The target is a Roadblock/LAMTOR2 domain-containing protein.

Target sequence: MKIAADTHFHTTESKRNTQYSGMTWESLLDRLTSRGKVETVAITNLEGEVLASTADWDLTDGETIGILKAVSSHYDSLIRMKITDTMYTCFRHDNSETIVGKAENRVLVAHICHQCMVIGFSDIQSPGSCIYDITEFGKHIEKRGL

Starting binder sequence: NRKKVRSFQRQFQEVKKSNNIEWSIYMLGWILKSIDDYDVDDEYKEILEKLKKQIEERLKELEKLQ

Folding the sequences together gives this model.
């Protein structure tokens, strides 16, 4: 049953009505972090602009663009990057849309989708779980054309 | 084929530098899967099989430490 007594709410019936979306970046990130295996995460466009993130996201634009270049490159399978004053050694699989980076106590995962990139971090306690959660999230986003 | 084989070798050497057991087990498994998925010319098959054996031996060592 709809309440439709007020005409200045016509936007609820427009094609821009959020019920067609079914998803917000915020709700997707809440689901992604809900298992506790991804601690810090952002979604960027393919120019490195942050579209949504956890509150503790503190990477610079340069660091984000650097990660995007690393995941998009055809270069060597090992890349070293300094991110938030921490050195990561990153592994890139040739056919992978993913890089996985390790610092002493942290893992970094970046996965490139059709129109965006997901970048996440966790401690090194369950690195496989963090990598899995990020890549499955990316595949889910890809299914929606993003 | 030559660049990809060298890439697998370098990845293995890099993982061997880590003393983190869980990370090493995960990454060695990833490299093994990547090797299995890679279609290689006959001349490189022996090199990759030898590399796979080294990685599997390292995995066995690490799994005993858990």
């Amino acid at each position: 049953m709809k309440i439709a007594a007020d005409t200045h709410f016509h936007t609820t019936e427009s094609k821009r009505n959020t019920q067609y979306s079914g998803m917000t970046w915020e709700s997707l990130l809440d689901r992604l972090t809900s298992r506790g295996k991804v601690e810090t995460v952002a979604i960027t466009n393919l120019e490195g602009e942050v579209l949504a993130s956890t509150a503790d996201w503190d990477l610079t634009d340069g660091e984000t663009i650097g990660i995007l270049k690393a995941v998009s490159s055809h270069y060597d399978s090992l890349i070293r990057m300094k991110i938030t004053d921490t050195m990561y050694t990153c592994f890139r699989h040739d056919n992978s849309e993913t890089i996985v980076g390790k610092a002493e106590n942290r893992v970094l995962v970046a996965h490139i989708c059709h129109q965006c990139m997901v970048i996440g971090f966790s401690d090194i306690q369950s690195p496989g779980s963090c990598i899995y959660d990020i890549t499955e999230f990316g595949k889910h986003i890809e299914k929606r054309g993003l | 084929n030559r660049k990809k084989v060298r890439s697998f070798q370098r990845q293995f050497q890099e993982v061997k530098k880590s003393n983190n057991i869980e990370w090493s087990i995960y990454m060695l498994g990833w490299i093994l899967k990547s090797i299995d998925d890679y279609d290689v010319d006959d001349e490189y098959k022996e090199i990759l099989e030898k590399l796979k054996k080294q990685i599997e031996e390292r995995l066995k060592e690490l799994e005993k430490l858990q």

All structures and effects on binding described here are computational predictions, not laboratory measurements.

## Mutant 1: E14Q

Replacement E14Q, in helix 1 of the binder, lowers predicted affinity relative to the starting design. Binder E14 rests against target strand residues L78, T89 and F91 and forms a salt bridge with target R80. Glutamine preserves the packing but cannot form the ion pair, which probably accounts for the decline, although binder Q11 also loses its hydrogen bond to the target R92 backbone. The starting design remains the current lead.

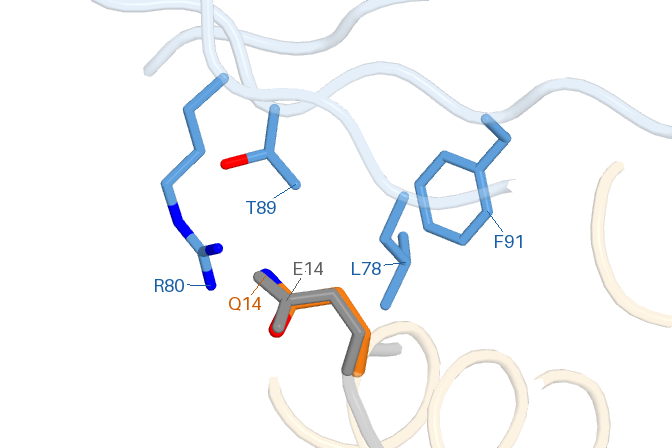
E14Q beside target L78, R80, T89 and F91, with the old side chain in gray, the new one in orange and target residues in blue. Throughout, dashed lines are the polar contacts of just the one model drawn; a bond that most other predictions lack is treated as absent in the text.

## Mutant 2: Q11V

With Q11V in helix 1, predicted affinity is lower than for the current lead. Binder Q11 lies against target S77 and F91 and hydrogen-bonds to the R92 backbone, whereas the short, nonpolar valine retains only F91. Elsewhere, binder W30 gains a hydrogen bond to target H93 but leaves F91, and binder E22 leaves target P127. Position 11 appears to need a polar group that reaches the target backbone.

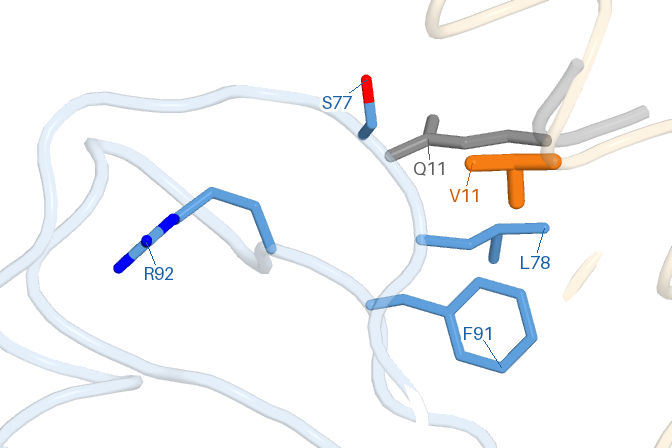
Q11V with target S77, L78, F91 and R92.

## Mutant 3: E14L

The helix 1 mutant E14L has much lower predicted affinity. No reliable binding arrangement emerges, so its contacts cannot be described. Leucine could in principle cover target L78 and F91 as glutamate does, but its branched hydrocarbon tip offers nothing to the charged R80, a likely reason for the loss.

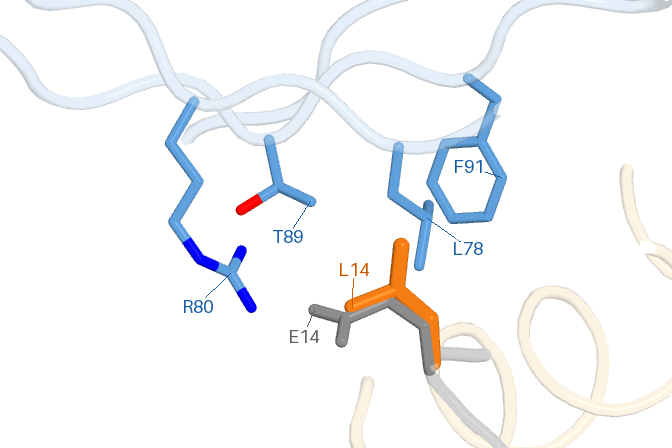
E14L superimposed on the current lead's pose, with target L78, R80, T89 and F91.

## Mutant 4: E14N

Placing asparagine at the same position, E14N, gives far lower predicted affinity than the current lead, and the binder's placement becomes uncertain. Asparagine is neutral like glutamine but a methylene shorter. Its larger penalty suggests that position 14 needs both the charge to pair with target R80 and the length to reach L78, T89 and F91. E14 is retained.

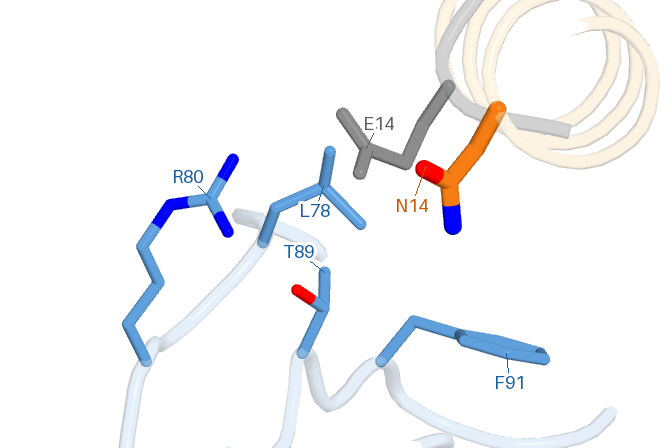
E14N with target L78, R80, T89 and F91.

## Mutant 5: W23A

W23A, in helix 2, lowers predicted affinity sharply. The indole of binder W23 spans target F91, V100 and K102 on the strands, I124 in a loop and P127 in a helix. A methyl group cannot cover this surface, and the lack of any dependable docking for the mutant suggests that W23 is an anchor.

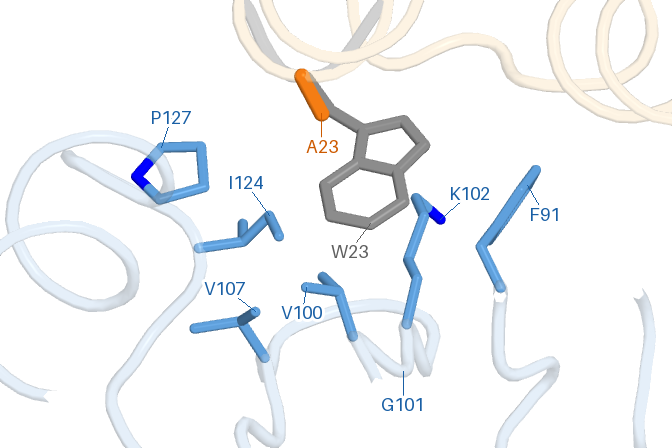
W23A overlaid on the current lead's pose, with target residues including F91, V100, K102, I124 and P127.

## Mutant 6: V15M

For V15M in helix 1, predicted affinity is lower, and the starting design is still the current lead. Valine and methionine both contact target F91, but in the mutant binder Q11 loses its hydrogen bond to the target R92 backbone and binder W30 loses contact with F91. The longer side chain may crowd its neighbors around that ring.

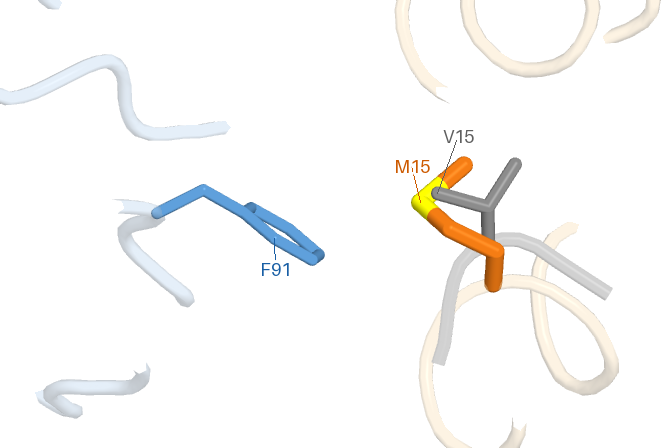
V15M beside target F91.

## Mutant 7: Y26V

With Y26V in helix 2, predicted affinity is higher, and this mutant becomes the current lead. Tyrosine lies against G128 and I131 of a target helix, while valine keeps only G128. New contacts appear elsewhere: binder Q11 hydrogen-bonds to target H93, binder M27 meets target V100, and binder W30 reaches target T98. Removing the bulky ring may let the binder settle more closely onto the target's strands.

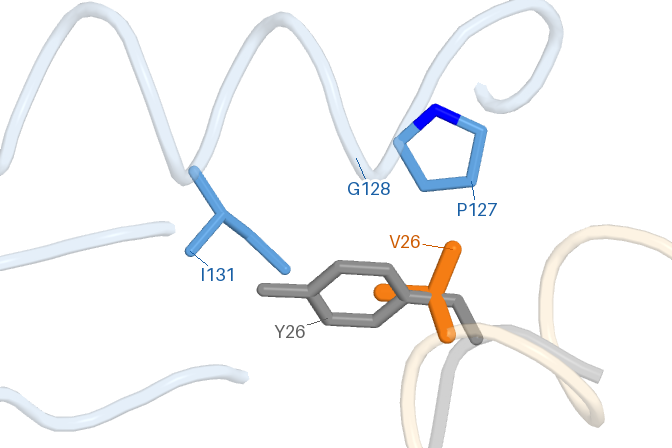
Y26V with target P127, G128 and I131.

## Mutant 8: R10E, V15F, W30F, I31A

Combining R10E and V15F in helix 1 with W30F and I31A in helix 2 makes predicted affinity much lower. Binder position 10 remains at the fringe, F15 keeps valine's contact with target F91, and A31 gives up a faint contact with target H93. Binder W30 covers target F91, H93, T98, I99 and V100, whereas F30 meets only H93 and I131. Binder Q11 also loses its hydrogen bonds to target S77, R92 and H93. Poorer strand coverage and these lost bonds are plausible causes, but no single replacement can be blamed.

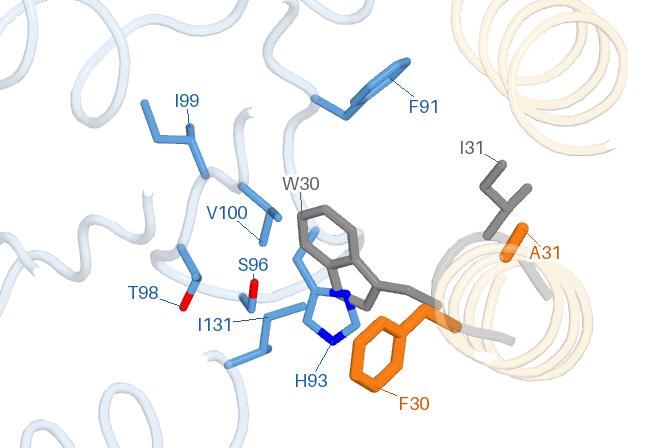
W30F and I31A with target residues including F91, H93, T98, I99, V100 and I131.

## Mutant 9: F8L, E14D, V15M, S34E

The mutant carrying F8L, E14D and V15M in helix 1 and S34E in helix 2 has far lower predicted affinity, with no trustworthy position on the target. In the current lead, binder F8 grazes target D76 and H93, while binder E14, V15 and S34 engage target R80, F91 and H93, respectively. Aspartate keeps the charge of E14 but may lack its reach, and V15M is unfavorable alone in the starting design. The individual contributions cannot be separated here.

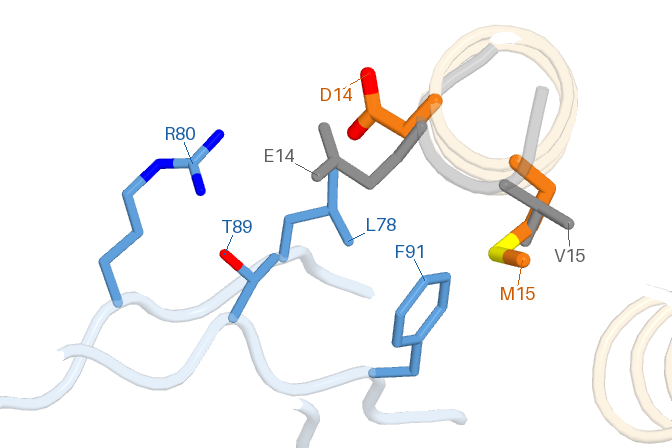
E14D and V15M superimposed on the current lead's pose, with target L78, R80, T89 and F91.

## Mutant 10: S34E

On its own, S34E in helix 2 gives much lower predicted affinity. Binder S34 sits against target H93 and hydrogen-bonds to it, with a further backbone hydrogen bond to target N95. Glutamate still touches H93 but exchanges these bonds for one to the backbone of target D94, bringing its negative charge close to that aspartate. Binder Q11 also loses its bond to H93. Charge repulsion and disrupted hydrogen bonding probably both contribute.

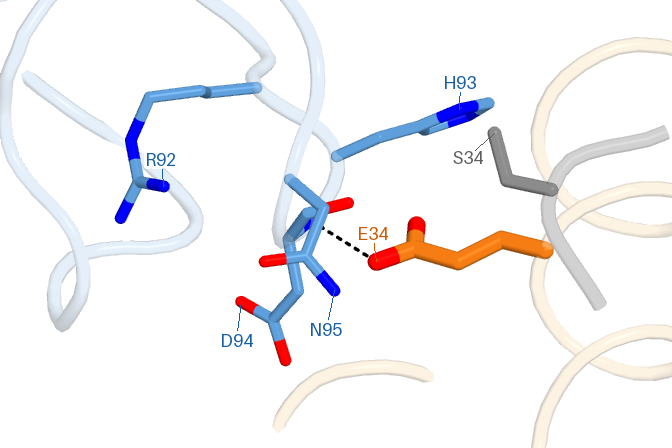
S34E with target R92, H93, D94 and N95.

## Mutant 11: S7T, F8H, N20Q, V26A

Together, S7T and F8H in helix 1, N20Q in the following loop and V26A in helix 2 lower predicted affinity greatly. The binder adopts a different pose. Its residue 7 loses packing and a hydrogen bond at target D76 and only brushes K69, while H8 and A26 have no lasting target contact. Binder residue 20 moves from the edge of target I124 to S77 and L78, bonding to the L78 backbone. The rearrangement cannot be traced to any one replacement, and none is kept.

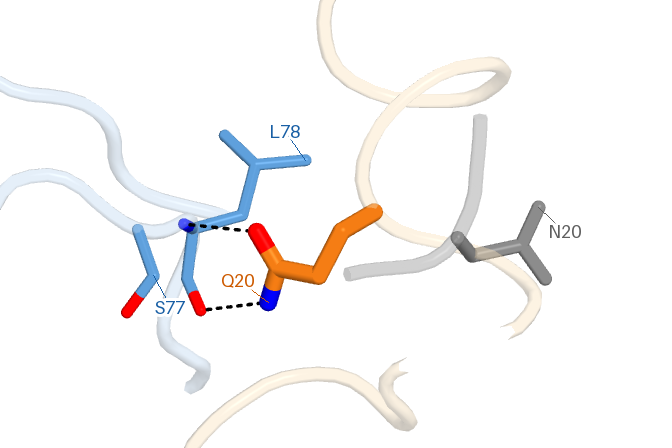
N20Q with target S77 and L78, the earlier binder overlaid on the new pose.

## Mutant 12: K4S

K4S, near the start of helix 1, raises predicted affinity and joins Y26V in the current lead. Binder K4 forms a salt bridge with target D94, whereas serine hydrogen-bonds to D76 in a target loop. Exposed salt bridges made by flexible lysines often contribute little, so a short hydroxyl side chain with less freedom to lose may be the better partner here.

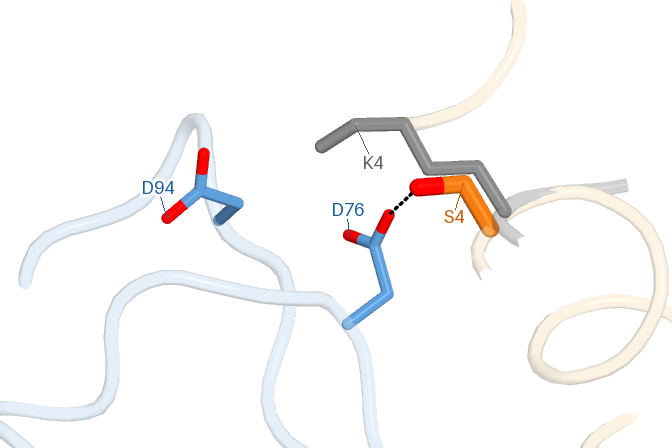
K4S with target D76 and D94.

## Mutant 13: D36N

D36N in helix 2 leaves predicted affinity essentially unchanged. Neither aspartate nor asparagine makes a persistent contact with the target, consistent with the charge at this position mattering little. The current lead stays as it is.

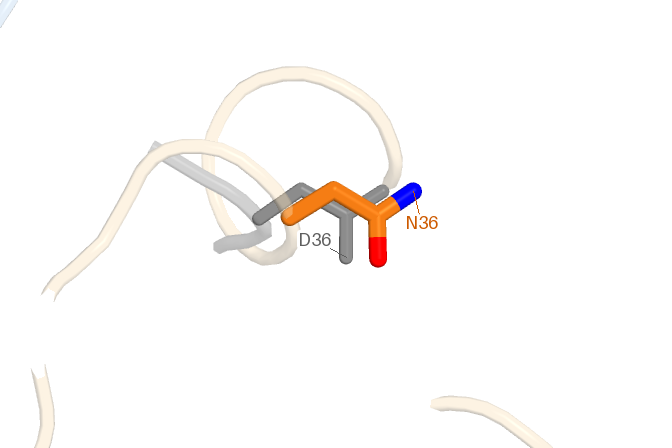
D36N, with no target residue near enough to be drawn.

## Mutant 14: Q11H, N20F, I31Q, D37E

When Q11H in helix 1 and N20F in the loop accompany I31Q and D37E in helix 2, predicted affinity is far lower. The complex cannot be modelled with confidence. In the current lead, binder N20, I31 and D37 only skim target I124, H93 and N95, respectively, whereas binder Q11 hydrogen-bonds to target H93 and the S77 and R92 backbones. Q11H is therefore a natural suspect, although this mutant does not isolate it.

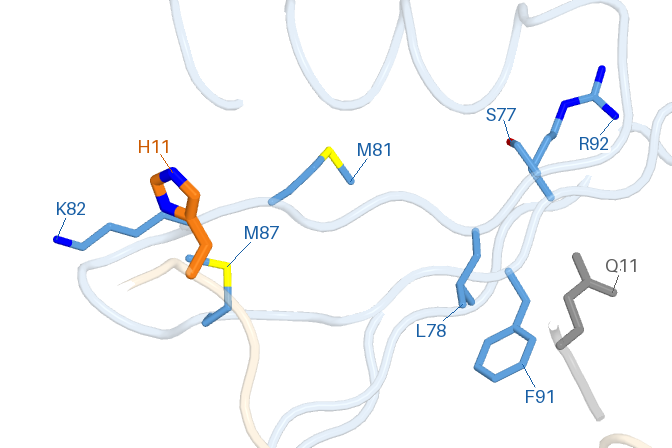
Q11H placed on the current lead's pose, with target residues including S77, L78, F91 and R92.

## Mutant 15: R10A, S18D, D36N, E56K

Combining R10A in helix 1, S18D in the loop, D36N in helix 2 and E56K in helix 3 makes predicted affinity higher, and all four enter the current lead. Binder S18 hardly reaches target K102, but D18 lies against it and forms a salt bridge. Binder position 10 remains marginal to target L78, and positions 36 and 56 make no sustained contact.

Elsewhere, binder S4 and I31 gain packing against target D76 and H93, respectively, and binder S7 bonds to the target S77 backbone. Binder W30 loses target I99, and binder S34 loses its backbone bond to target N95. The new ion pair is a plausible source of the gain, but S18D is not tested alone.

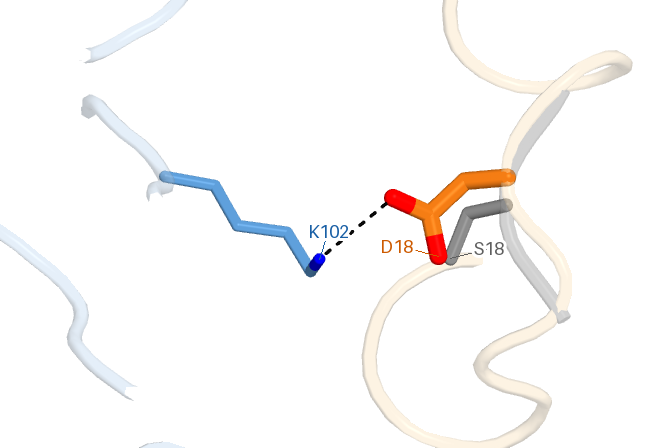
S18D beside target K102.

## Mutant 16: Q11M

Q11M in helix 1 results in much lower predicted affinity. Methionine preserves glutamine's packing against target L78 and F91, but not its hydrogen bonds to H93 and the S77 and R92 backbones. Binder S4 and F8 also lose packing against target D76, as does binder I31 against H93. Together with Q11V, this suggests that the amide's hydrogen bonds hold the binder in register and that similar length is no substitute.

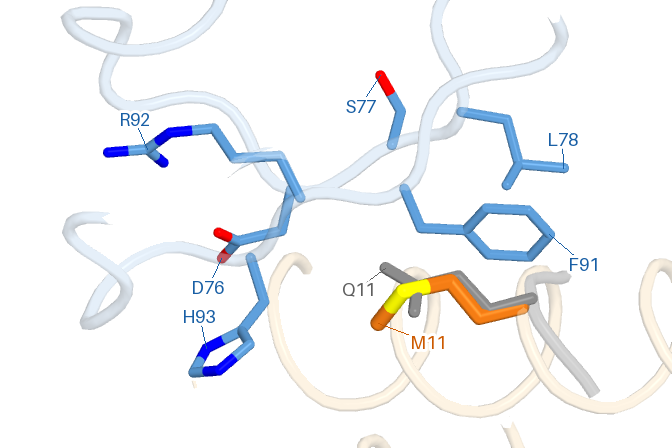
Q11M with target D76, S77, L78, F91, R92 and H93.

## Mutant 17: W30S

For W30S in helix 2, predicted affinity is lower, so tryptophan stays. Serine trades the indole's coverage of target F91, H93, T98 and V100 for a hydrogen bond to the D94 backbone, and binder K33 now touches D94. Binder Q11 shifts a hydrogen bond from the backbone of target S77 to that of D76, while binder S4 and S7 lose packing against D76. The new polar contacts apparently do not repay the loss of buried surface.

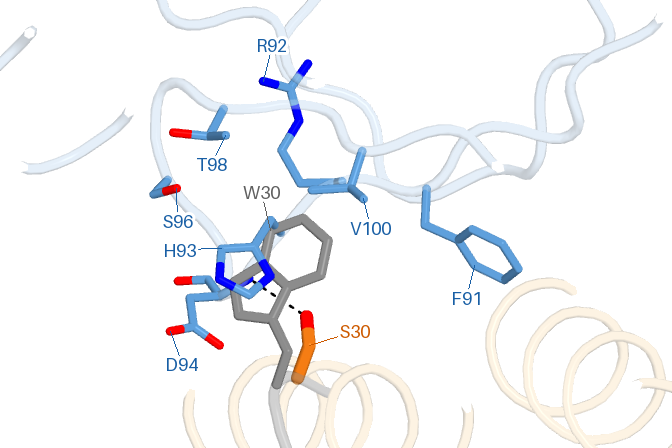
W30S with target residues including F91, H93, D94, T98 and V100.

## The final design

The best design overall is mutant 15, which carries K4S, R10A, S18D, Y26V, D36N and E56K. Its predicted affinity is far higher than that of the starting design, and its interface is modelled with confidence.

Final binder sequence: NRKSVRSFQAQFQEVKKDNNIEWSIVMLGWILKSINDYDVDDEYKEILEKLKKQIKERLKELEKLQ

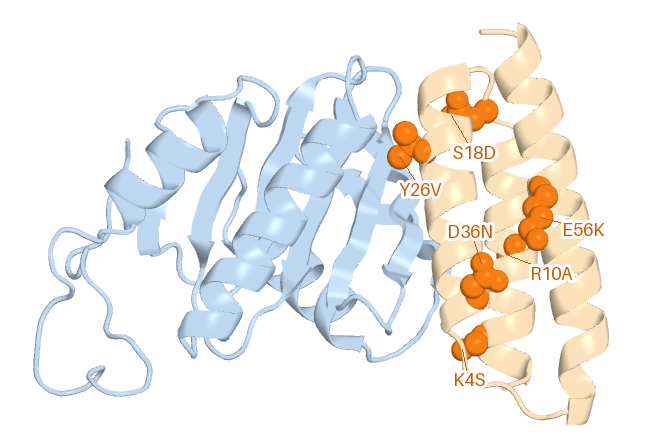
The final complex, with the target in pale blue, the binder in pale orange and side chains that differ from the start as orange spheres.

## What the predictions favor

The predictions favor a binder that covers the target's strand surface around F91 and V100 with large aromatic side chains, W23 and W30, supported by V15 and M27. Extra bulk is not always useful: valine is preferred to methionine at binder position 15 and to tyrosine at position 26, opposite target G128.

Around this core, they favor closely matched polar groups. Binder position 11 suits glutamine, which bonds to target H93 and the S77 and R92 backbones, and position 14 suits glutamate, which combines packing with an ion pair to target R80. Small hydroxyl side chains fit at binder position 4, beside target D76, and position 34, beside target H93. An aspartate at binder position 18, facing target K102, appears helpful, though the evidence comes only from a combined mutant.

The changes to avoid are shrinking either anchoring tryptophan to a small residue, making position 11 nonpolar, neutralizing position 14, and placing a negative charge at position 34, next to target D94.